Scientist: How does a binder grip a site that mixes tryptophan, prolines and leucine with charged and amide side chains? It has to cover greasy surface while leaving polar groups with partners. The target is a nitroreductase family deazaflavin-dependent oxidoreductase from Actinomycetota, and the design is a 94-residue minibinder.

Target: MSAFDAPYEPSPWEPISEEVARYESSAGTEPSALVGESWMILWTIGARSGSVRKTPLVRIADGAGRYAVIGSQGGAPTNPNWVHNLRANPVARIQDGADLHDLTAREVDGDEKAQWWARGQAIWPDYDTYQASTDRTIPVFVLEPAG

Starting binder: QKFKGKEIKPNDLYAVIKEAFKEAGVPITPELLRRAMKHILGEYNIEDIPEDVLFDKEEVLNRARALIEELKKEGTEDAKRLIKVVEKIIEAVQ

Co-folded model of the target and the binder:
């Protein structure tokens, strides 16, 4: 039984839950009001609740089955909840269009982080500005097949 | 005055912001929406706003007015469009 068979707990904050519903109903063909045209849905397991949580994010992919997720939160002073979820339980699912991919999250630093950061920056050019606007080190996770 | 108390719920303010884009005839883009939300909602964490958070109405209005002054200095076409949106937000919240 997959961890992602647990019930979905929508965000009570409508910008997030609304965007997830839009992505799912269109299979990602409509642009995000928050993230733009190149986006995906990250599924995590709530660290406290055990429920499925879903987050719309910029789509950062290498074309070889790996994705990256950057916890910038627009430069907010605290990490997004999904960072805490992945640190507690490194199982992830990515919805990319109509496709669902079950992946394992690995937090990255150093050169590997820099390479994925650069790939993300090419798609969403504000990440450097976000890092400059906060004292926290913005985390990056690579999502990759378990086997 | 649409909101009788001194406080506004996050989802109600989000609805005001969305309607303001529509009323101003300004299409929502990620840059404009996030910019409006960041300034008007103060320090927001889009994934961490608890259900029981309430925003102070006067603080929202002060931030909206400050954003307009910042946008006037910028002078870009995006800034001019966002001013129209922020003016609608102020009208709805007052």
């Amino acid at each position: 039984m997959s961890a992602f068979d647990a019930p979905y707990e929508p965000s009570p904050w409508e910008p997030i839950s609304e965007e997830v519903a839009r992505y799912e109903s269109s299979a990602g063909t409509e642009p995000s009001a928050l993230v733009g045209e190149s986006w995906m849905i990250l599924w995590t397991i709530g660290a406290r609740s055990g429920s499925v949580r879903k987050t719309p994010l910029v789509r950062i992919a290498d074309g070889a089955g790996r994705y990256a997720v950057i916890g910038s939160q627009g430069g907010a002073p605290t990490n997004p909840n999904w960072v805490h979820n992945l640190r507690a339980n490194p199982v992830a699912r990515i919805q990319d269009g109509a496709d669902l991919h079950d992946l394992t999250a690995r937090e990255v630093d150093g050169d590997e982080k820099a390479q994925w950061w650069a790939r993300g920056q090419a798609i969403w050019p504000d990440y450097d500005t976000y890092q400059a606007s906060t004292d926290r080190t913005i985390p990056v996770f690579v999502l990759e097949p378990a086997g | 005055q649409k909101f009788k108390g001194k406080e506004i719920k996050p989802n109600d303010l989000y609805a005001v912001i969305k309607e303001a884009f529509k009323e101003a005839g300004v299409p929502i883009t990620p840059e404009l929406l996030r910019r409006a939300m960041k300034h008007i909602l103060g320090e927001y964490n889009i994934e961490d706003i608890p259900e029981d958070v309430l925003f102070d109405k006067e603080e929202v209005l002060n931030r909206a007015r400050a954003l307009i002054e910042e946008l006037k200095k910028e002078g870009t076409e995006d800034a001019k469009r966002l001013i129209k949106v922020v003016e609608k937000i102020i009208e709805a919240v007052q």

Colleague: All the structures and outcomes here are computed predictions, plausible but unverified by measurement. The binder meets the target with two helices and a loop. Each trial is compared with the reference, the best design so far.

Scientist: Does the binder variant P10L/N45Y retain, exceed or fall short of the starting design's binding?

Colleague: It is predicted to fall short. P10 in helix 1 rests against target W13, and N45 in the loop against target Q73. The variant cannot be placed reliably, and neither substitution can be blamed alone.

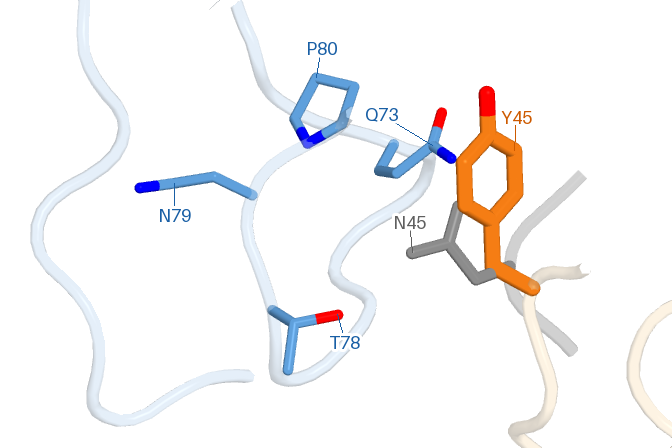
N45Y overlaid on the earlier pose near target Q73 and N79, with the old side chain gray, the new one orange and target residues blue. The close-ups each come from a single predicted structure, whose polar contacts are dashed; the text counts only contacts that most of the models share.

Scientist: Is L33H/R34N a favourable change?

Colleague: No, it is modelled as unfavourable. In helix 2, L33 lies against target A33, which histidine only grazes. N34 keeps arginine's hydrogen bond to the target L34 backbone but loses target W124 and Y130, probably for lack of reach. Elsewhere, binder K38 gains a bond to the target G74 backbone, while binder Y14 loses its bond to target E18.

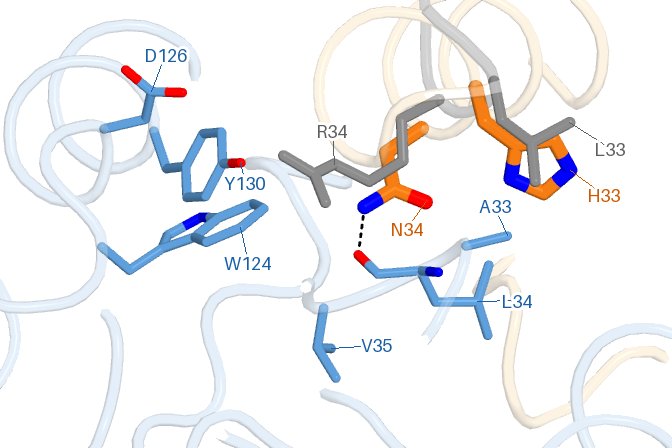
L33H/R34N with target A33, L34, W124 and Y130.

Scientist: Suppose K18N/E47Y were present. Would the binder be poorer?

Colleague: No, it is expected to be about as good, so the reference stays. Helix 1 loses the salt bridge from K18 to target E18. In the loop, E47 touches target Q73, whereas tyrosine also covers target L34 and G74 and hydrogen-bonds to the L34 backbone. Loss and gain may cancel, or both may matter little.

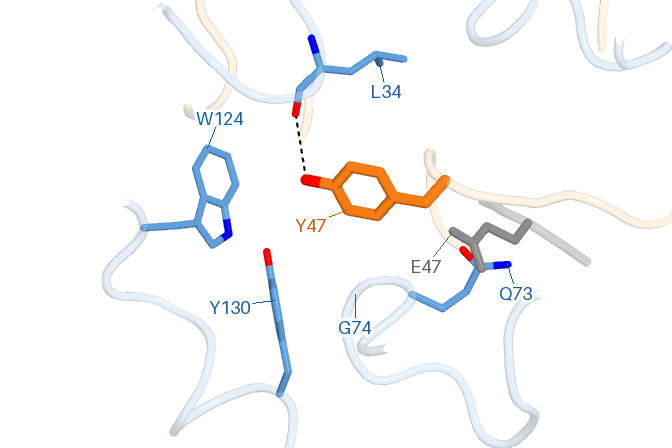
E47Y in the new pose, with the old binder overlaid, near target L34, Q73 and G74.

Scientist: What consequence does K18V/R34Y have?

Colleague: Predicted binding becomes far weaker, with no dependable pose. Valine cannot form the salt bridge to target E18, and a rigid tyrosine probably cannot mimic arginine's bonds to target L34 and Y130. Their separate shares are unknown.

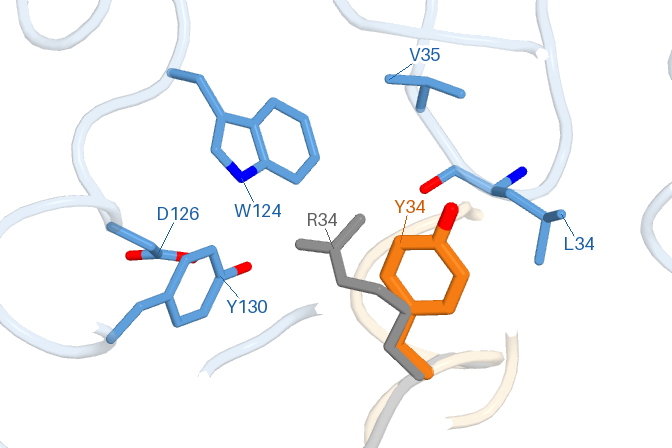
R34Y overlaid on the earlier pose near target L34, W124 and Y130.

Scientist: How does N11L/N45Q compare with the reference?

Colleague: It falls far short in the prediction, and its placement is uncertain. N11 in helix 1 hydrogen-bonds to the backbone of target P12 and E14, which leucine's side chain cannot do. That is a plausible cause, though the longer amide at binder position 45, beside target Q73, could contribute.

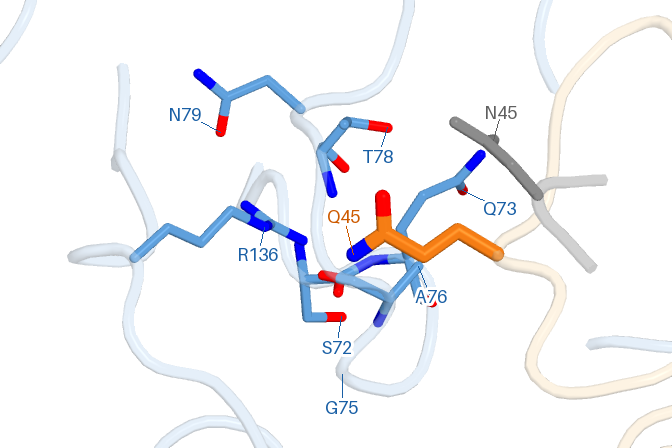
N45Q overlaid on the earlier pose near target Q73 and N79.

Scientist: Is Y14A favourable for binding?

Colleague: No, it is computed to be highly unfavourable. Y14 in helix 1 spreads its ring across target W13, E14 and P15 and hydrogen-bonds to target E18. Alanine removes both ring and hydroxyl, which likely explains why no convincing complex emerges.

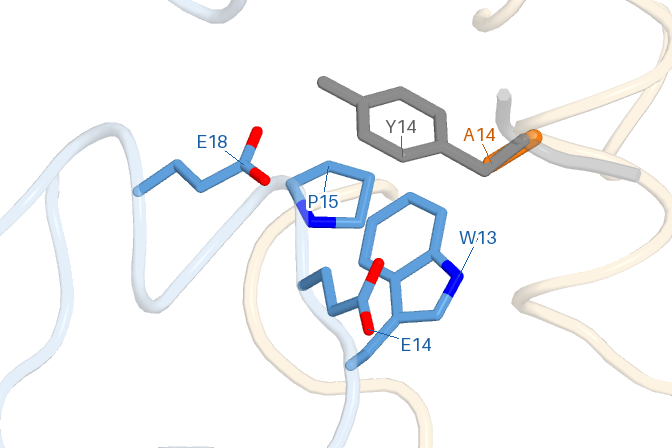
Y14A with target W13, E14, P15 and E18.

Scientist: Would P10M make this a poorer binder?

Colleague: Yes, a far poorer one by prediction, without a trustworthy pose. Proline's compact ring may fit target W13, or shape helix 1, in a way a longer greasy chain cannot. The earlier variant containing P10L fits that reading.

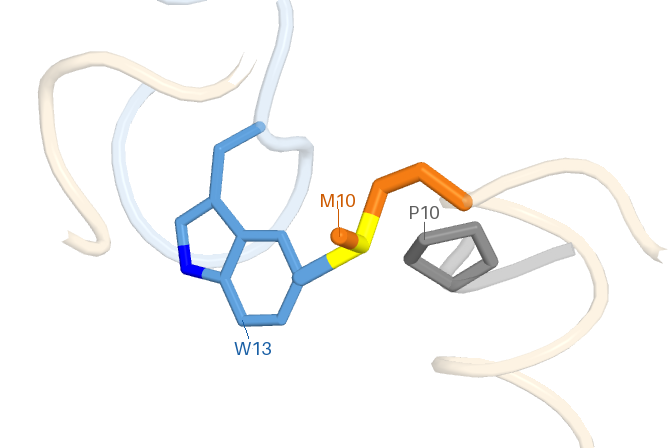
P10M beside target W13.

Scientist: What does M37E do to binding?

Colleague: Modelled binding becomes much weaker, and the binder has no clear placement. M37 in helix 2 also leans on target W13. Glutamate would put a charge against that ring, where shedding water is presumably costly.

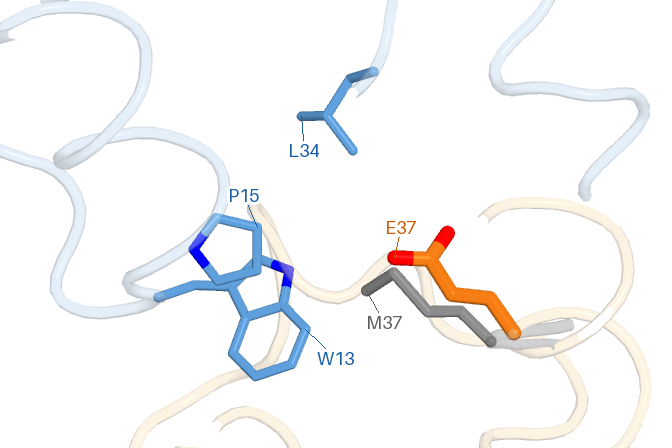
M37E overlaid on the earlier pose near target W13, P15 and L34.

Scientist: Does E47S retain the reference's binding?

Colleague: It is predicted to retain it, and is not carried forward. The contact with target Q73 goes, and serine merely brushes target I16, suggesting that glutamate contributes little in this version of the loop.

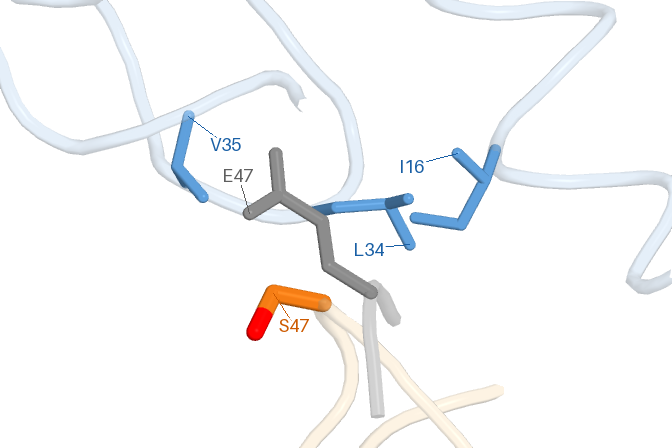
E47S in the new pose, with the old binder overlaid, near target I16 and L34.

Scientist: Could you say whether I46Q is favourable?

Colleague: Yes, it is favourable in the model and becomes the reference. I46 in the loop contacts target L34 and bonds through its backbone to target W13. Glutamine only skims target I16 and Q73, and binder M37 loses target W13, while binder D48 gains a hydrogen bond to target S11. The loop may settle differently, but these contacts do not readily explain the gain.

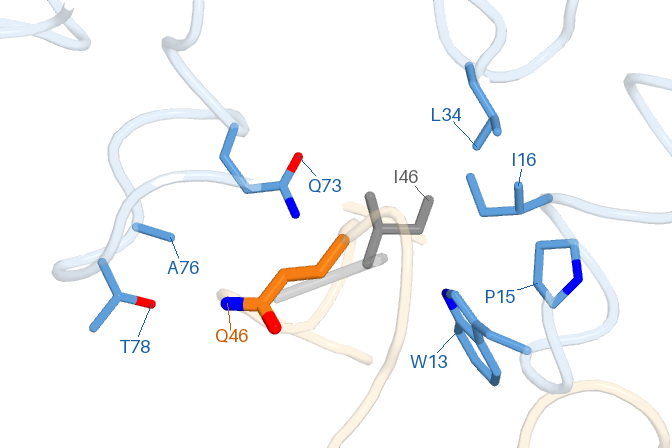
I46Q with target W13, I16, L34 and Q73.

Scientist: Suppose Y14K were added. Would binding suffer?

Colleague: Yes, it is expected to suffer greatly, leaving no reliable pose. Lysine could in principle pair with target E18, but it offers no flat face to target W13 and P15. Together with Y14A, this suggests that the ring matters.

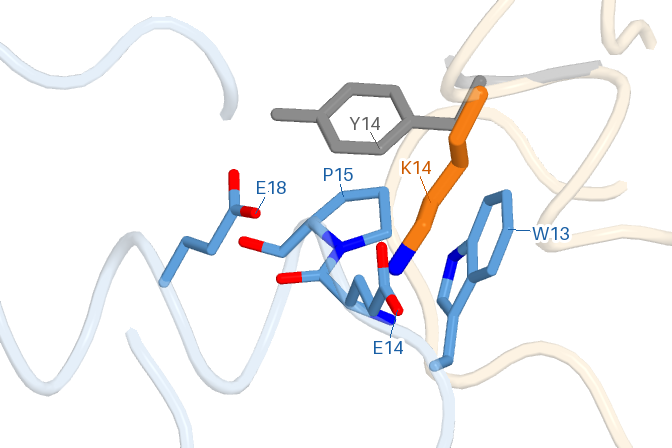
Y14K overlaid on the earlier pose near target W13, P15 and E18.

Scientist: What is the consequence of P30M?

Colleague: Predicted binding is essentially unchanged, so proline stays. P30 in helix 2 touches target P31 and A33. Methionine keeps the first and trades the second for target R22, apparently an even exchange.

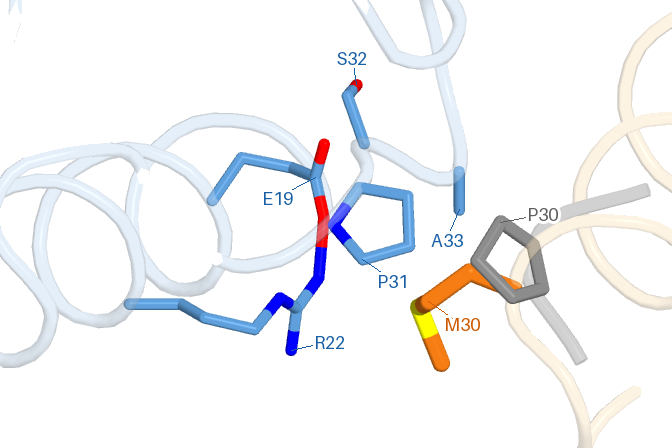
P30M with target R22, P31 and A33.

Scientist: Does I49K match, exceed or trail the reference?

Colleague: It exceeds it in predicted binding and is carried forward. I49 in the loop sits against target W13, whereas lysine finds no steady partner, and binder R34 loses target W124. Lysine may suit a water-exposed position, but the contacts leave the improvement unexplained.

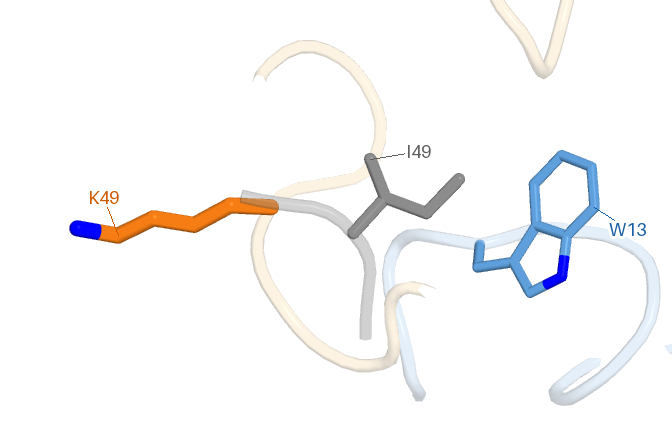
I49K beside target W13.

Scientist: Is Y44L a favourable substitution?

Colleague: It is computed to be neutral and is not kept. Y44 in the loop lies on target W13. Leucine meets target L34 instead, and binder N45 gains a hydrogen bond to target Y130, perhaps offsetting the lost aromatic contact.

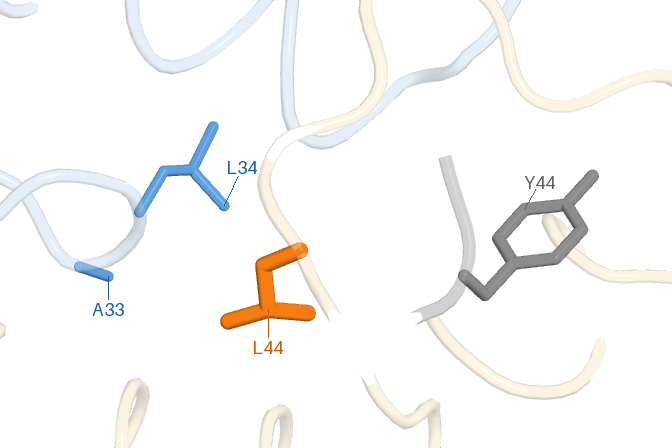
Y44L in the new pose, with the old binder overlaid, near target A33 and L34.

Scientist: With Q46R/E47M, would the binder be poorer?

Colleague: No, it is predicted to be better, and becomes the reference. Q46 hardly reaches target W13, whereas arginine hydrogen-bonds to the target L34 backbone. E47 by now bonds to target S11, T55 and N81, and methionine exchanges those bonds for packing against target W13. The binder's N45 backbone also gains a bond to that tryptophan. Binder D48 gives up a salt bridge with target R53 and a bond to target N81, bonding instead to target Q73 and the N81 backbone. Neither substitution can take sole credit.

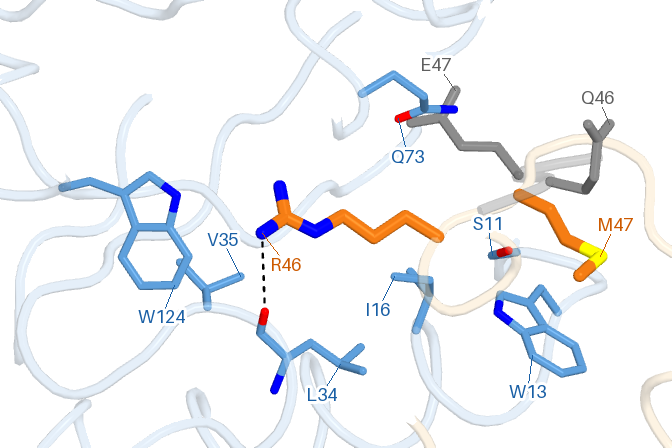
Q46R/E47M with target S11, W13, L34 and Q73.

Scientist: What effect does P30A have?

Colleague: Essentially none on modelled binding, and the reference stands. Alanine keeps target P31 and loses target A33. With methionine also tolerated, this position seems undemanding about size.

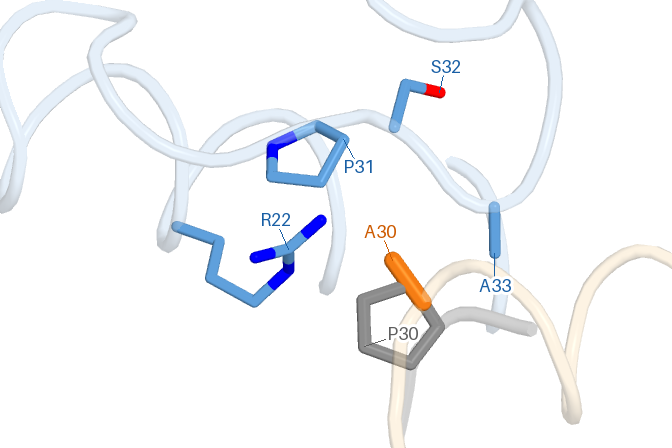
P30A with target P31 and A33.

Scientist: Does M47D retain, exceed or fall short of the reference's binding?

Colleague: It is predicted to fall far short. Aspartate leaves target W13 and only grazes target Q73, P80, N81 and W82, and the pose shifts. Binder N45 and D48 lose their newly gained bonds, although D48 regains its earlier bond to target N81 and binder Y44 meets target W13. Glutamate and serine are about equivalent here in the starting loop, so the apparent preference for a nonpolar chain may belong to the rearranged one.

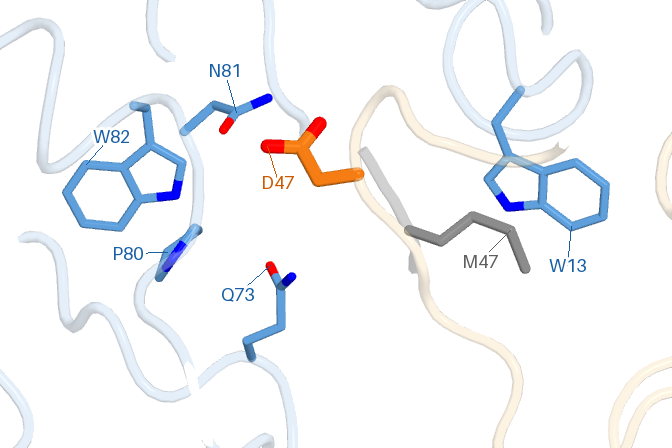
M47D with target W13, Q73, P80, N81 and W82.

Scientist: Which design is best overall?

Colleague: The one carrying I46R/E47M/I49K relative to the start. Its predicted binding is far better than the starting design's, and its interface is modelled with confidence.

Final binder: QKFKGKEIKPNDLYAVIKEAFKEAGVPITPELLRRAMKHILGEYNRMDKPEDVLFDKEEVLNRARALIEELKKEGTEDAKRLIKVVEKIIEAVQ

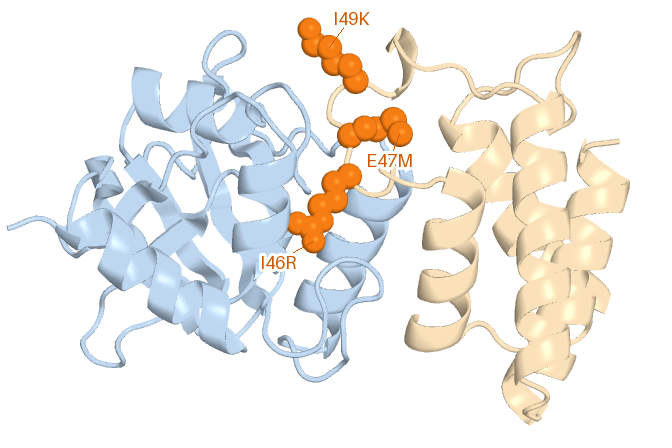
The final complex, with the target pale blue, the binder pale orange and side chains that differ from the start as orange spheres.

Scientist: So what does this target want from a binder?

Colleague: The predictions favour surrounding target W13 with nonpolar surface and hydrogen-bonding to the nearby backbone. On the binder, that means compact P10, aromatic Y14, and methionines at 37 and 47, with M37 finally resting on target P15 and L34. N11, L33 and R34 look worth keeping, though that evidence comes from paired substitutions.

In the binder's loop, they favour polar residues around M47: R46 reaching the target L34 backbone, D48 bonding to target Q73 and N81, and lysine over isoleucine at 49. Position 30 is permissive, and 44 accepts leucine. They argue against enlarging P10, removing the ring of Y14, or replacing either methionine with an acid.